Substitutions in a nanobody against a Vibrio Tsi6 domain-containing protein

The target is a Tsi6 domain-containing protein from Vibrio, possibly a single domain of it. The site lies on helices and mixes nonpolar side chains with polar and charged ones.

Target sequence: MLKNLLVDQIKYTIKLLDDKYKRSGEVIILEYTNMYKEVLASIENDDSNDSVKMKALRLLNLTRGYMESSSDYQQKFLDEMYKTEKLIRSF

Starting nanobody, 114 residues: QVQLVETGGGLVQPGGSLRLSCTASGFTFSDYLMTWYRQAPGKQRELVAVIEGETGSANYTDSVRGRFTISRDNTKNMVYLQMNSLKPEDTAVYYCNVFFSPSWGQGTQVTVSS

The predicted pose of the binder on its target:
């Protein structure tokens, strides 16, 4: 149940990150997208909960990491990244 | 500017110990999860350990669990990796990190040689 919610949220966040990359071409967005995809792949490969958790914990800093490098703070993709991070904390 | 400086690497025999240090600057250190990665010759960089900022809660990859301990000192902006029971397969350049992409340090070489 919780894994299904996380998967759906990650997929939606990836969609928004892909859209942002198409508009901006920022390498940081591509790298963050790949980190999200690594978590999704770990879940889909039936990796252990501990292994998935380790990869997912890296996502916790990324909303703030982007905001440290950009002045563009009011974006839907950042909202969804933040929601992903909240789900990870309850996982 | 985010800056991360790794120290404490060296040459050690199998079964030995090393303590790595990472000095961080350019961000509010205590707010963020810190991570150790390593990269062996010819391999991709891999996750080793993580430590949360506020709680200090730690987690490890399976290959190092029980042998390595990550810790932090928020008053000194430092994160540490205590490495015990070292094996040849632990040979790598070790990096600390906070935001993945924006900044990587030079790393510190750990060589475990029989």
């Amino acid at each position: 149940m919780l894994k299904n919610l996380l998967v759906d949220q990650i997929k939606y966040t990836i969609k928004l990150l892909d859209d942002k990359y198409k508009r901006s071409g920022e390498v940081i967005i591509l790298e963050y997208t790949n980190m999200y995809k690594e978590v999704l792949a770990s879940i889909e490969n039936d990796d252990s909960n501990d292994s998935v958790k380790m990869k997912a914990l890296r996502l916790l800093n990324l909303t703030r990491g982007y905001m440290e490098s950009s002045s563009d703070y009011q974006q839907k993709f950042l909202d969804e990244m933040y929601k992903t991070e909240k789900l990870i904390r309850s996982f | 500017q985010v800056q991360l400086v790794e120290t404490g690497g060296g040459l050690v025999q199998p079964g030995g110990s090393l303590r790595l240090s990472c000095t961080a600057s350019g961000f509010t250190f205590s707010d963020y999860l810190m991570t150790w990665y390593r990269q062996a010759p010819g391999k991709q960089r891999e996750l080793v350990a993580v430590i949360e900022g506020e709680t200090g809660s730690a987690n490890y990859t399976d290959s190092v669990r029980g042998r390595f301990t990550i810790s932090r000192d928020n008053t000194k902006n430092m994160v540490y990796l205590q490495m015990n029971s070292l094996k040849p397969e632990d040979t790598a350049v070790y990096y600390c990190n906070v935001f993945f992409s924006p900044s990587w340090g030079q790393g510190t070489q750990v060589t475990v040689s029989s």

Numbering runs sequentially along each chain, without an antibody scheme. All structures and binding changes here are computed, and none is confirmed by measurement.

The starting design is the first baseline. Its framework residues Leu47 and Thr61 and CDR2 residues Val50 and Asn59 gather around target Met54, while framework Tyr37 hydrogen-bonds to target Arg58. CDR1 meets target Leu57, Asn61 and Arg64, and CDR3 reaches target Glu31, Met35, Asn61 and Gly65. Both chains have a Tyr32.

The first mutant is Y32N+E52D+F100L+S101G. Binder Tyr32 rests on target Asn61 and Arg64, hydrogen-bonding to the latter, and Glu52 grazes target Leu57. In CDR3, Phe100 lies against target Met35 and Ser101 hydrogen-bonds to target Glu31. In the prediction, this variant seems to bind far less strongly than the baseline. No reliable pose emerges, and the loss cannot be assigned to one substitution.

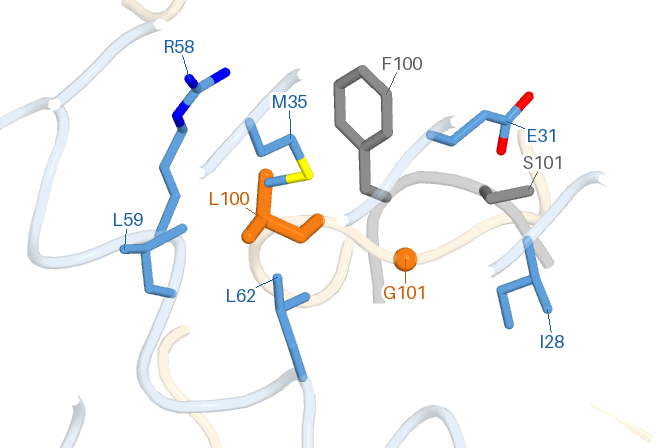
F100L and S101G overlaid on the baseline pose near target Glu31 and Met35, with old side chains gray, new ones orange and target residues blue. Dashes in these pictures mark polar contacts in a single prediction; some don't hold up in repeat predictions, and the text doesn't count them.

Y32T+S101N replaces the CDR1 ring on target Asn61 and Arg64 and the CDR3 serine bonded to target Glu31. It is predicted to be a much weaker binder than the baseline. Its placement is uncertain, but threonine may be too short to cover the same surface.

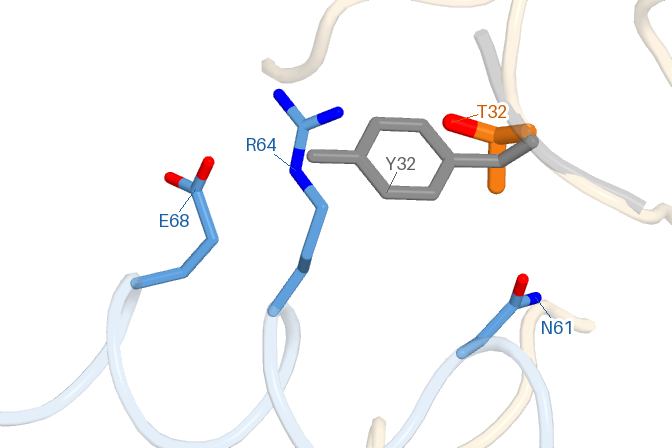
Y32T overlaid on the baseline pose beside target Asn61, Arg64 and Glu68.

Y32R+F99R exchanges two binder rings for arginine: Tyr32 by target Arg64, and Phe99 on target Asn61 and Gly65. The computed verdict is a severely impaired binder. The new contacts are unresolved, though added positive charge near target Arg64 could be repulsive.

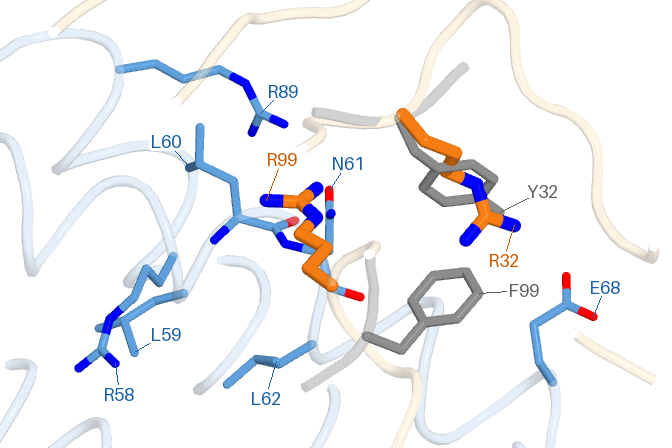
F99R and Y32R overlaid on the baseline pose among target Arg58, Asn61 and Glu68.

V50P+F99L changes the CDR2 valine on target Met54 and the CDR3 ring over target Asn61 and Gly65. According to the prediction, it binds worse than the baseline. No pose is dependable. Proline removes a backbone NH and might disturb the strand that carries position 50.

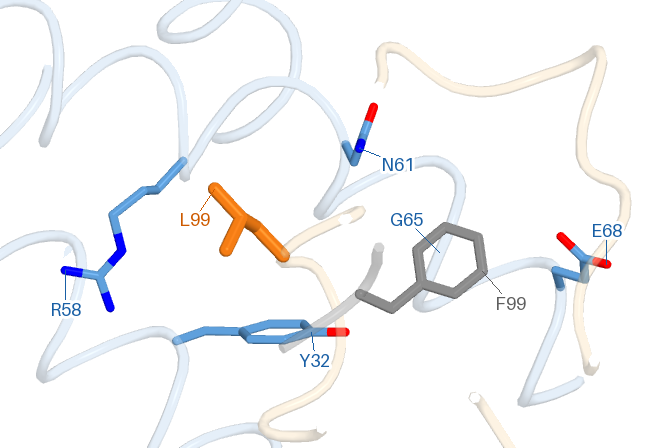
F99L with target Tyr32, Asn61 and Gly65.

Y32N+E54D+S101G+P102D alters the binder's hydrogen-bond partners for target Arg64 and Glu31, along with Glu54, which has no lasting contact, and Pro102, which brushes target Ile28. The predicted classification is strongly affinity-reducing. The pose is unsettled; gaining glycine while losing proline may loosen CDR3.

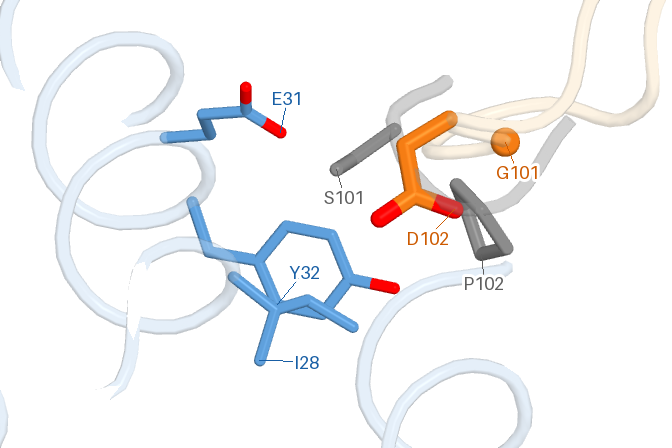
S101G and P102D overlaid on the baseline pose near target Ile28, Glu31 and Tyr32.

F100A+P102N trims the CDR3 ring on target Met35 and replaces the proline near target Ile28. This mutant seems, by computation, to bind less strongly than the baseline. With no trustworthy pose, lost packing and a more flexible loop are both possible causes.

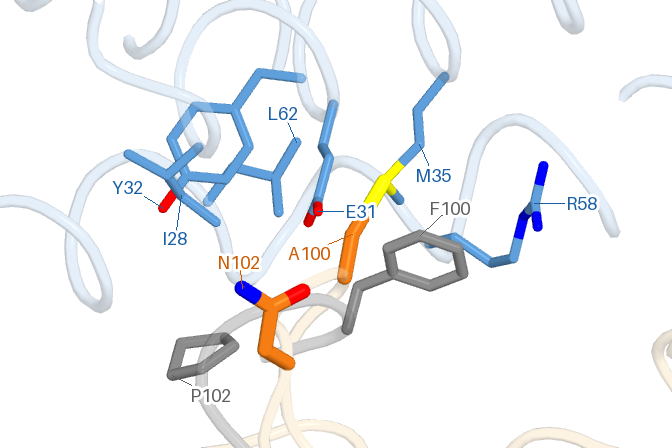
F100A and P102N with target Ile28, Glu31 and Met35.

Y32E+V50Y puts an acid where binder Tyr32 meets target Arg64, and a ring where Val50 meets target Met54. It is modelled as a far weaker binder than the baseline. Glutamate could in principle pair with arginine, but no credible pose supports this, and the new tyrosine may crowd target Met54.

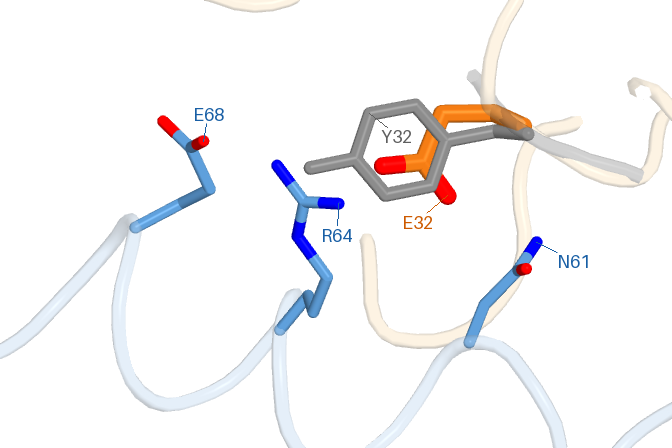
Y32E overlaid on the baseline pose beside target Asn61, Arg64 and Glu68.

L33F+F100M changes CDR1 Leu33, which touches target Leu57 and has a backbone hydrogen bond to target Asn61, together with Phe100 on target Met35. The predicted verdict is a greatly impaired binder. Both side chains stay hydrophobic, and there are no dependable contacts to explain the loss.

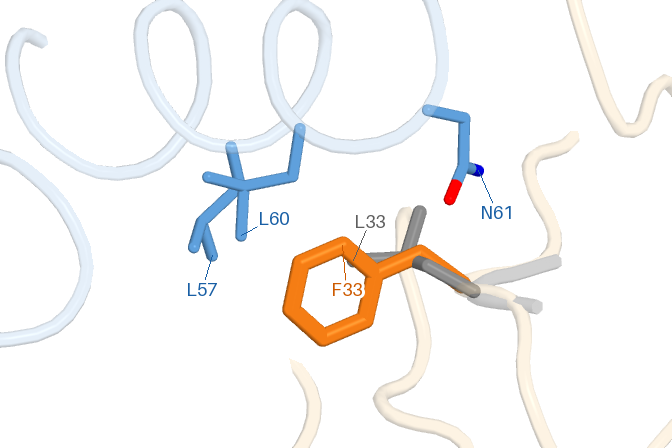
L33F with target Leu57, Leu60 and Asn61.

L33W+V98S alters two binder residues that make backbone hydrogen bonds to target Asn61. According to the prediction, it binds much worse than the baseline. Its position is unclear. Such bonds need no particular side chain, but changes in bulk could shift the backbone that makes them.

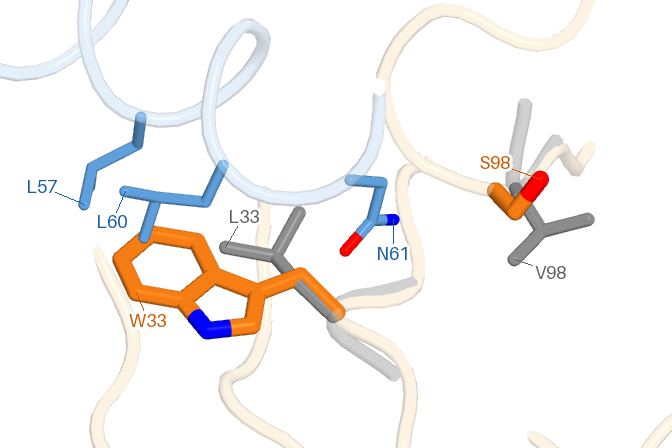
L33W and V98S overlaid on the baseline pose near target Leu57, Leu60 and Asn61.

Y32F+E52G+F99Y+S101N removes a hydroxyl from the binder ring at target Arg64 and adds one to the ring at target Gly65. It also replaces the residues near target Leu57 and Glu31. The computed classification is strongly affinity-reducing. No convincing pose results, so keeping both rings is apparently insufficient in this combination.

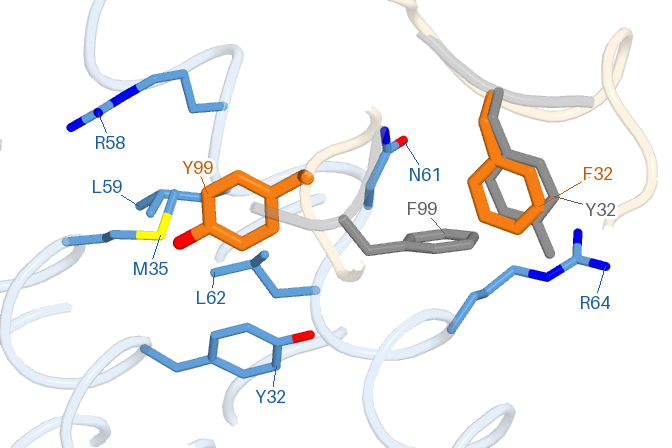
F99Y and Y32F overlaid on the baseline pose among target Met35, Arg58, Asn61 and Arg64.

L33Y+F99Y substitutes tyrosine for the binder leucine on target Leu57 and the phenylalanine on target Asn61 and Gly65. In the model it seems to bind about as strongly as the baseline, and it is not carried forward. Binder Tyr33 keeps the old contacts and adds target Leu60, while Tyr99 moves to target Met35 and Arg58. Binder Phe100 and Tyr37 lose their packing on those two residues, and binder Tyr32 loses its hydrogen bond to target Arg64. Binder Asp31 now touches that arginine but also nears the like-charged target Glu68. Gains and losses plausibly cancel.

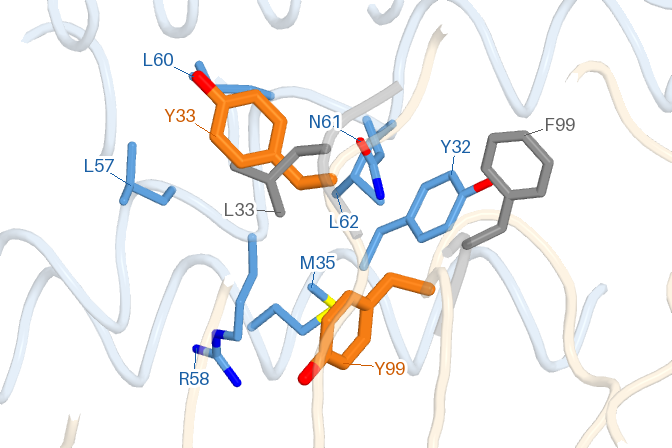
F99Y and L33Y with target Met35, Leu57, Arg58 and Leu60.

Y32R+L33N+N59P+F100L changes binder residues that touch target Arg64, Leu57, Met54 and Met35, respectively. It is predicted to be a much weaker binder than the baseline. With all three CDRs altered and no firm pose, the cause stays open.

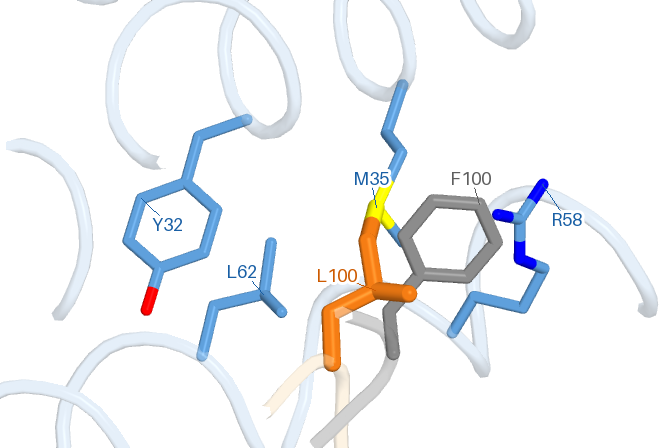
F100L with target Tyr32, Met35, Arg58 and Leu62.

Y32L+V50L places leucine at the CDR1 position on target Asn61 and Arg64 and at the CDR2 position on target Met54. The predicted verdict is an improved binder, and this mutant becomes the baseline. Binder Leu32 keeps the packing without the hydrogen bond, which thus appears dispensable. The longer Leu50 spans target Met54 and Leu57. Better coverage of that nonpolar patch may explain the gain, though neither substitution is tested alone.

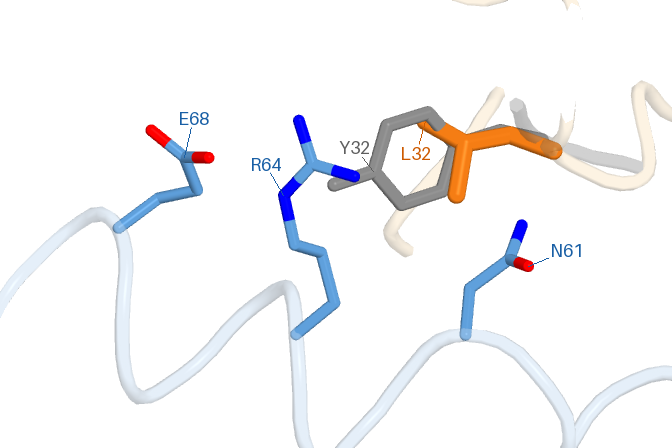
Y32L with target Asn61, Arg64 and Glu68.

L50N+S101K replaces that CDR2 leucine on target Met54 and Leu57, plus Ser101, which now touches target Glu31 and has a backbone hydrogen bond to target Tyr32. The predicted classification is affinity-reducing. Binder Asn50 keeps only target Met54, Lys101 finds no stable partner, and Phe99 loses target Tyr32, Arg64 and Glu68. Binder Asn59 picks up target Leu57 and binder Arg65 forms a salt bridge with target Asp50, apparently without compensating. A polar amide probably suits the nonpolar patch poorly, and lysine may displace CDR3.

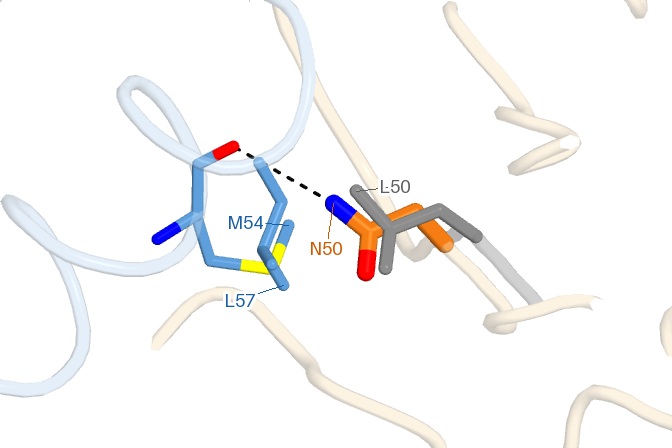
L50N with target Met54 and Leu57.

L32D+F99K introduces charges at two binder positions that touch target Asn61 and Arg64. In this baseline Phe99 also contacts target Tyr32, Gly65 and Glu68. By computation, the mutant seems to bind far less strongly than the baseline. No secure pose forms. Opposite charges are nearby, but pairing may not repay the cost of stripping water from the new side chains.

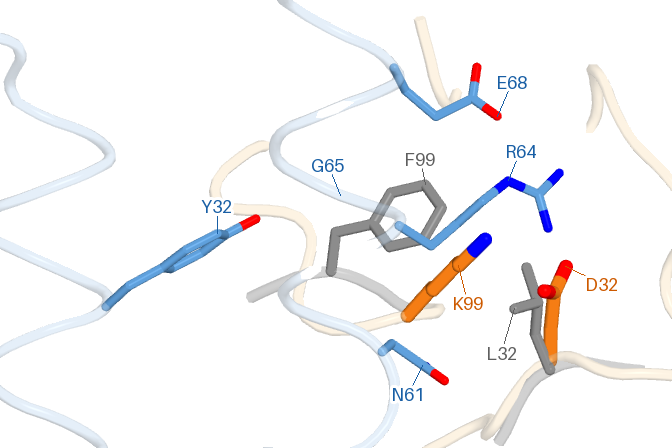
F99K and L32D overlaid on the baseline pose near target Asn61, Arg64 and Glu68.

L32N+S101G makes the binder residue on target Asn61 and Arg64 polar and removes the side chain on target Glu31. It is expected to be a far weaker binder than the baseline. Its contacts cannot be established, but the result matches both earlier mutants containing Asn32 and Gly101.

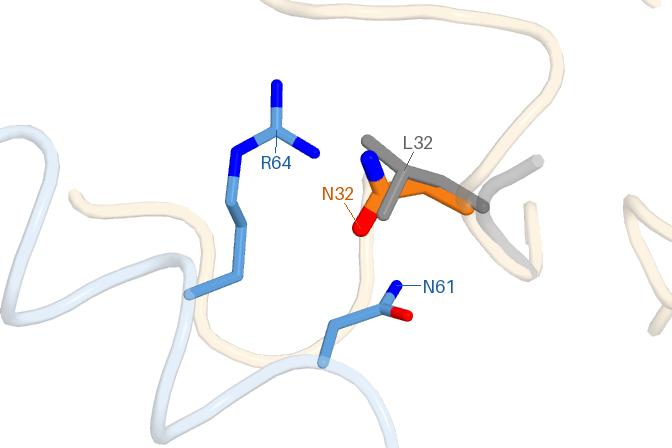
L32N overlaid on the baseline pose beside target Asn61 and Arg64.

L32V+L33I+V98I+F100H reshapes three aliphatic binder residues around target Asn61 and replaces the ring on target Glu31 and Met35. The computed verdict is a severely impaired binder. Without a reliable pose, the effect of altered branching cannot be separated from that of the more polar histidine.

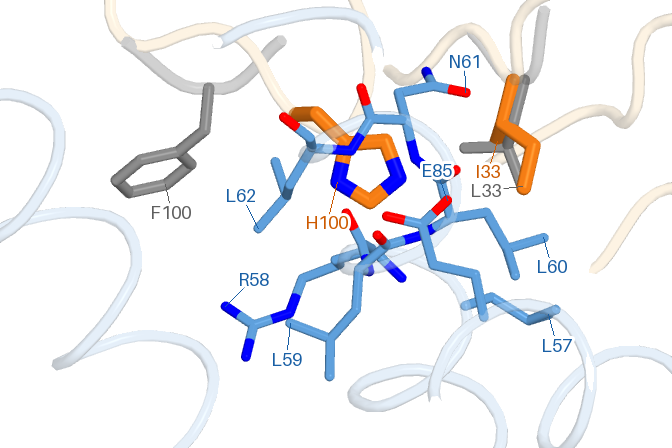
F100H and L33I overlaid on the baseline pose among target Leu57, Arg58, Asn61 and Leu62.

L33V+S57T+F99W+F100M shortens binder Leu33 on target Leu57 and changes Ser57, which has no regular contact. It also enlarges the ring over target Asn61 and Gly65 and replaces the one on target Glu31 and Met35. According to the prediction, it binds better than the baseline, and all four substitutions are carried forward. Binder Val33 meets target Leu60 and keeps the backbone bond to Asn61, while Thr57 remains unengaged. Trp99 retains the phenylalanine's partners, Met100 lies against target Tyr32 and Met35, and Ser101 gains a backbone bond to target Glu31. CDR3 may fit more closely, but F100M also appeared in a losing mutant, so the credit belongs to the combination.

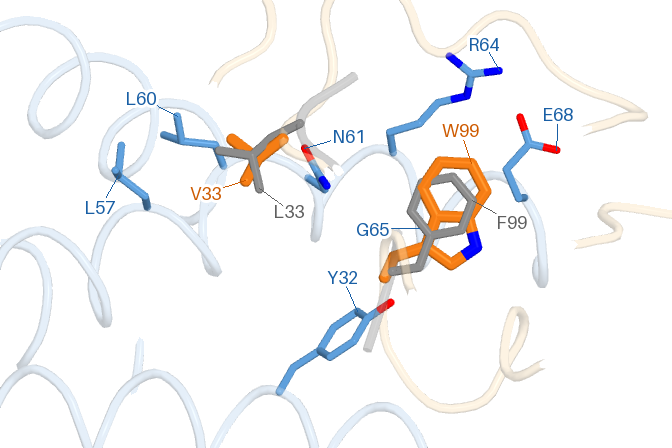
F99W and L33V with target Leu57, Leu60, Asn61, Arg64 and Glu68.

W99P+M100A shrinks two CDR3 residues: the tryptophan covering target Asn61, Arg64, Gly65 and Glu68, and the methionine on target Tyr32 and Met35. The predicted classification is affinity-enhancing, and both substitutions are kept. Binder Pro99 sits against target Met35 and Arg58, while Ala100 touches target Asn61 and takes over position 99's backbone bond to target Tyr32. Binder Leu50 gains target Arg58 and Pro102 gains target Glu31, although Val98 and Ser101 lose their hydrogen bonds to target Asn61 and Glu31. The loop appears to settle differently, perhaps because a compact, stiffer turn fits closer to the helices.

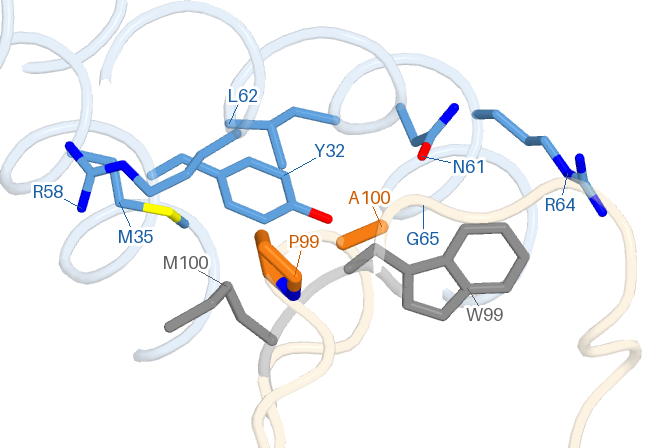
W99P and M100A with target Tyr32, Met35, Arg58 and Asn61.

This mutant is the best design overall. It carries Y32L+L33V+V50L+S57T+F99P+F100A and is predicted to bind far better than the start, with moderate confidence in the modelled interface.

Final sequence: QVQLVETGGGLVQPGGSLRLSCTASGFTFSDLVMTWYRQAPGKQRELVALIEGETGTANYTDSVRGRFTISRDNTKNMVYLQMNSLKPEDTAVYYCNVPASPSWGQGTQVTVSS

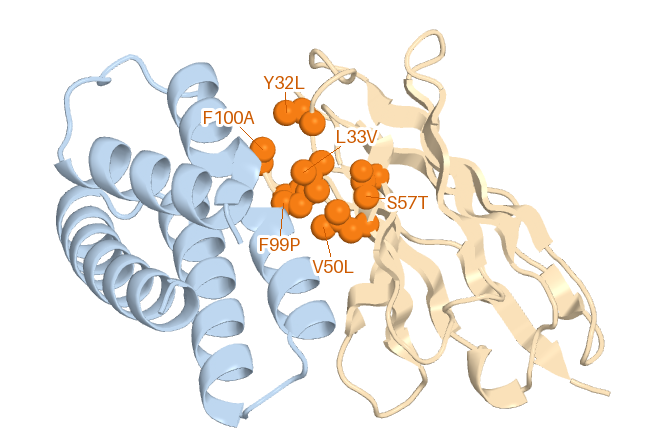
The final complex, with the target pale blue, the binder pale orange and side chains that differ from the start as orange spheres.

The predictions favor a binder that covers target Met54 and Leu57 with nonpolar surface. Leucine at binder position 50 does this, supported by Leu47, Glu52, Asn59 and Thr61, while Tyr37 hydrogen-bonds to target Arg58. In CDR1 they favor Leu32 against target Asn61 and a residue at 33, such as valine, that preserves the backbone bond to it. Binder Asp31 adds a salt bridge to target Arg64 in the final model. CDR3 does best with compact Pro99 and Ala100, which engage target Tyr32, Met35, Arg58 and Asn61, followed by Ser101 and by Pro102 on target Ile28 and Glu31.

The predictions disfavor small polar or charged residues at binder position 32, positive charge at 99, proline, tyrosine or asparagine at 50, and glycine, asparagine or lysine at 101. All of these come from combined substitutions, and context matters: Ala100 accompanies a predicted loss with Asn102 in the starting design, but a predicted gain with Pro99 in the later one.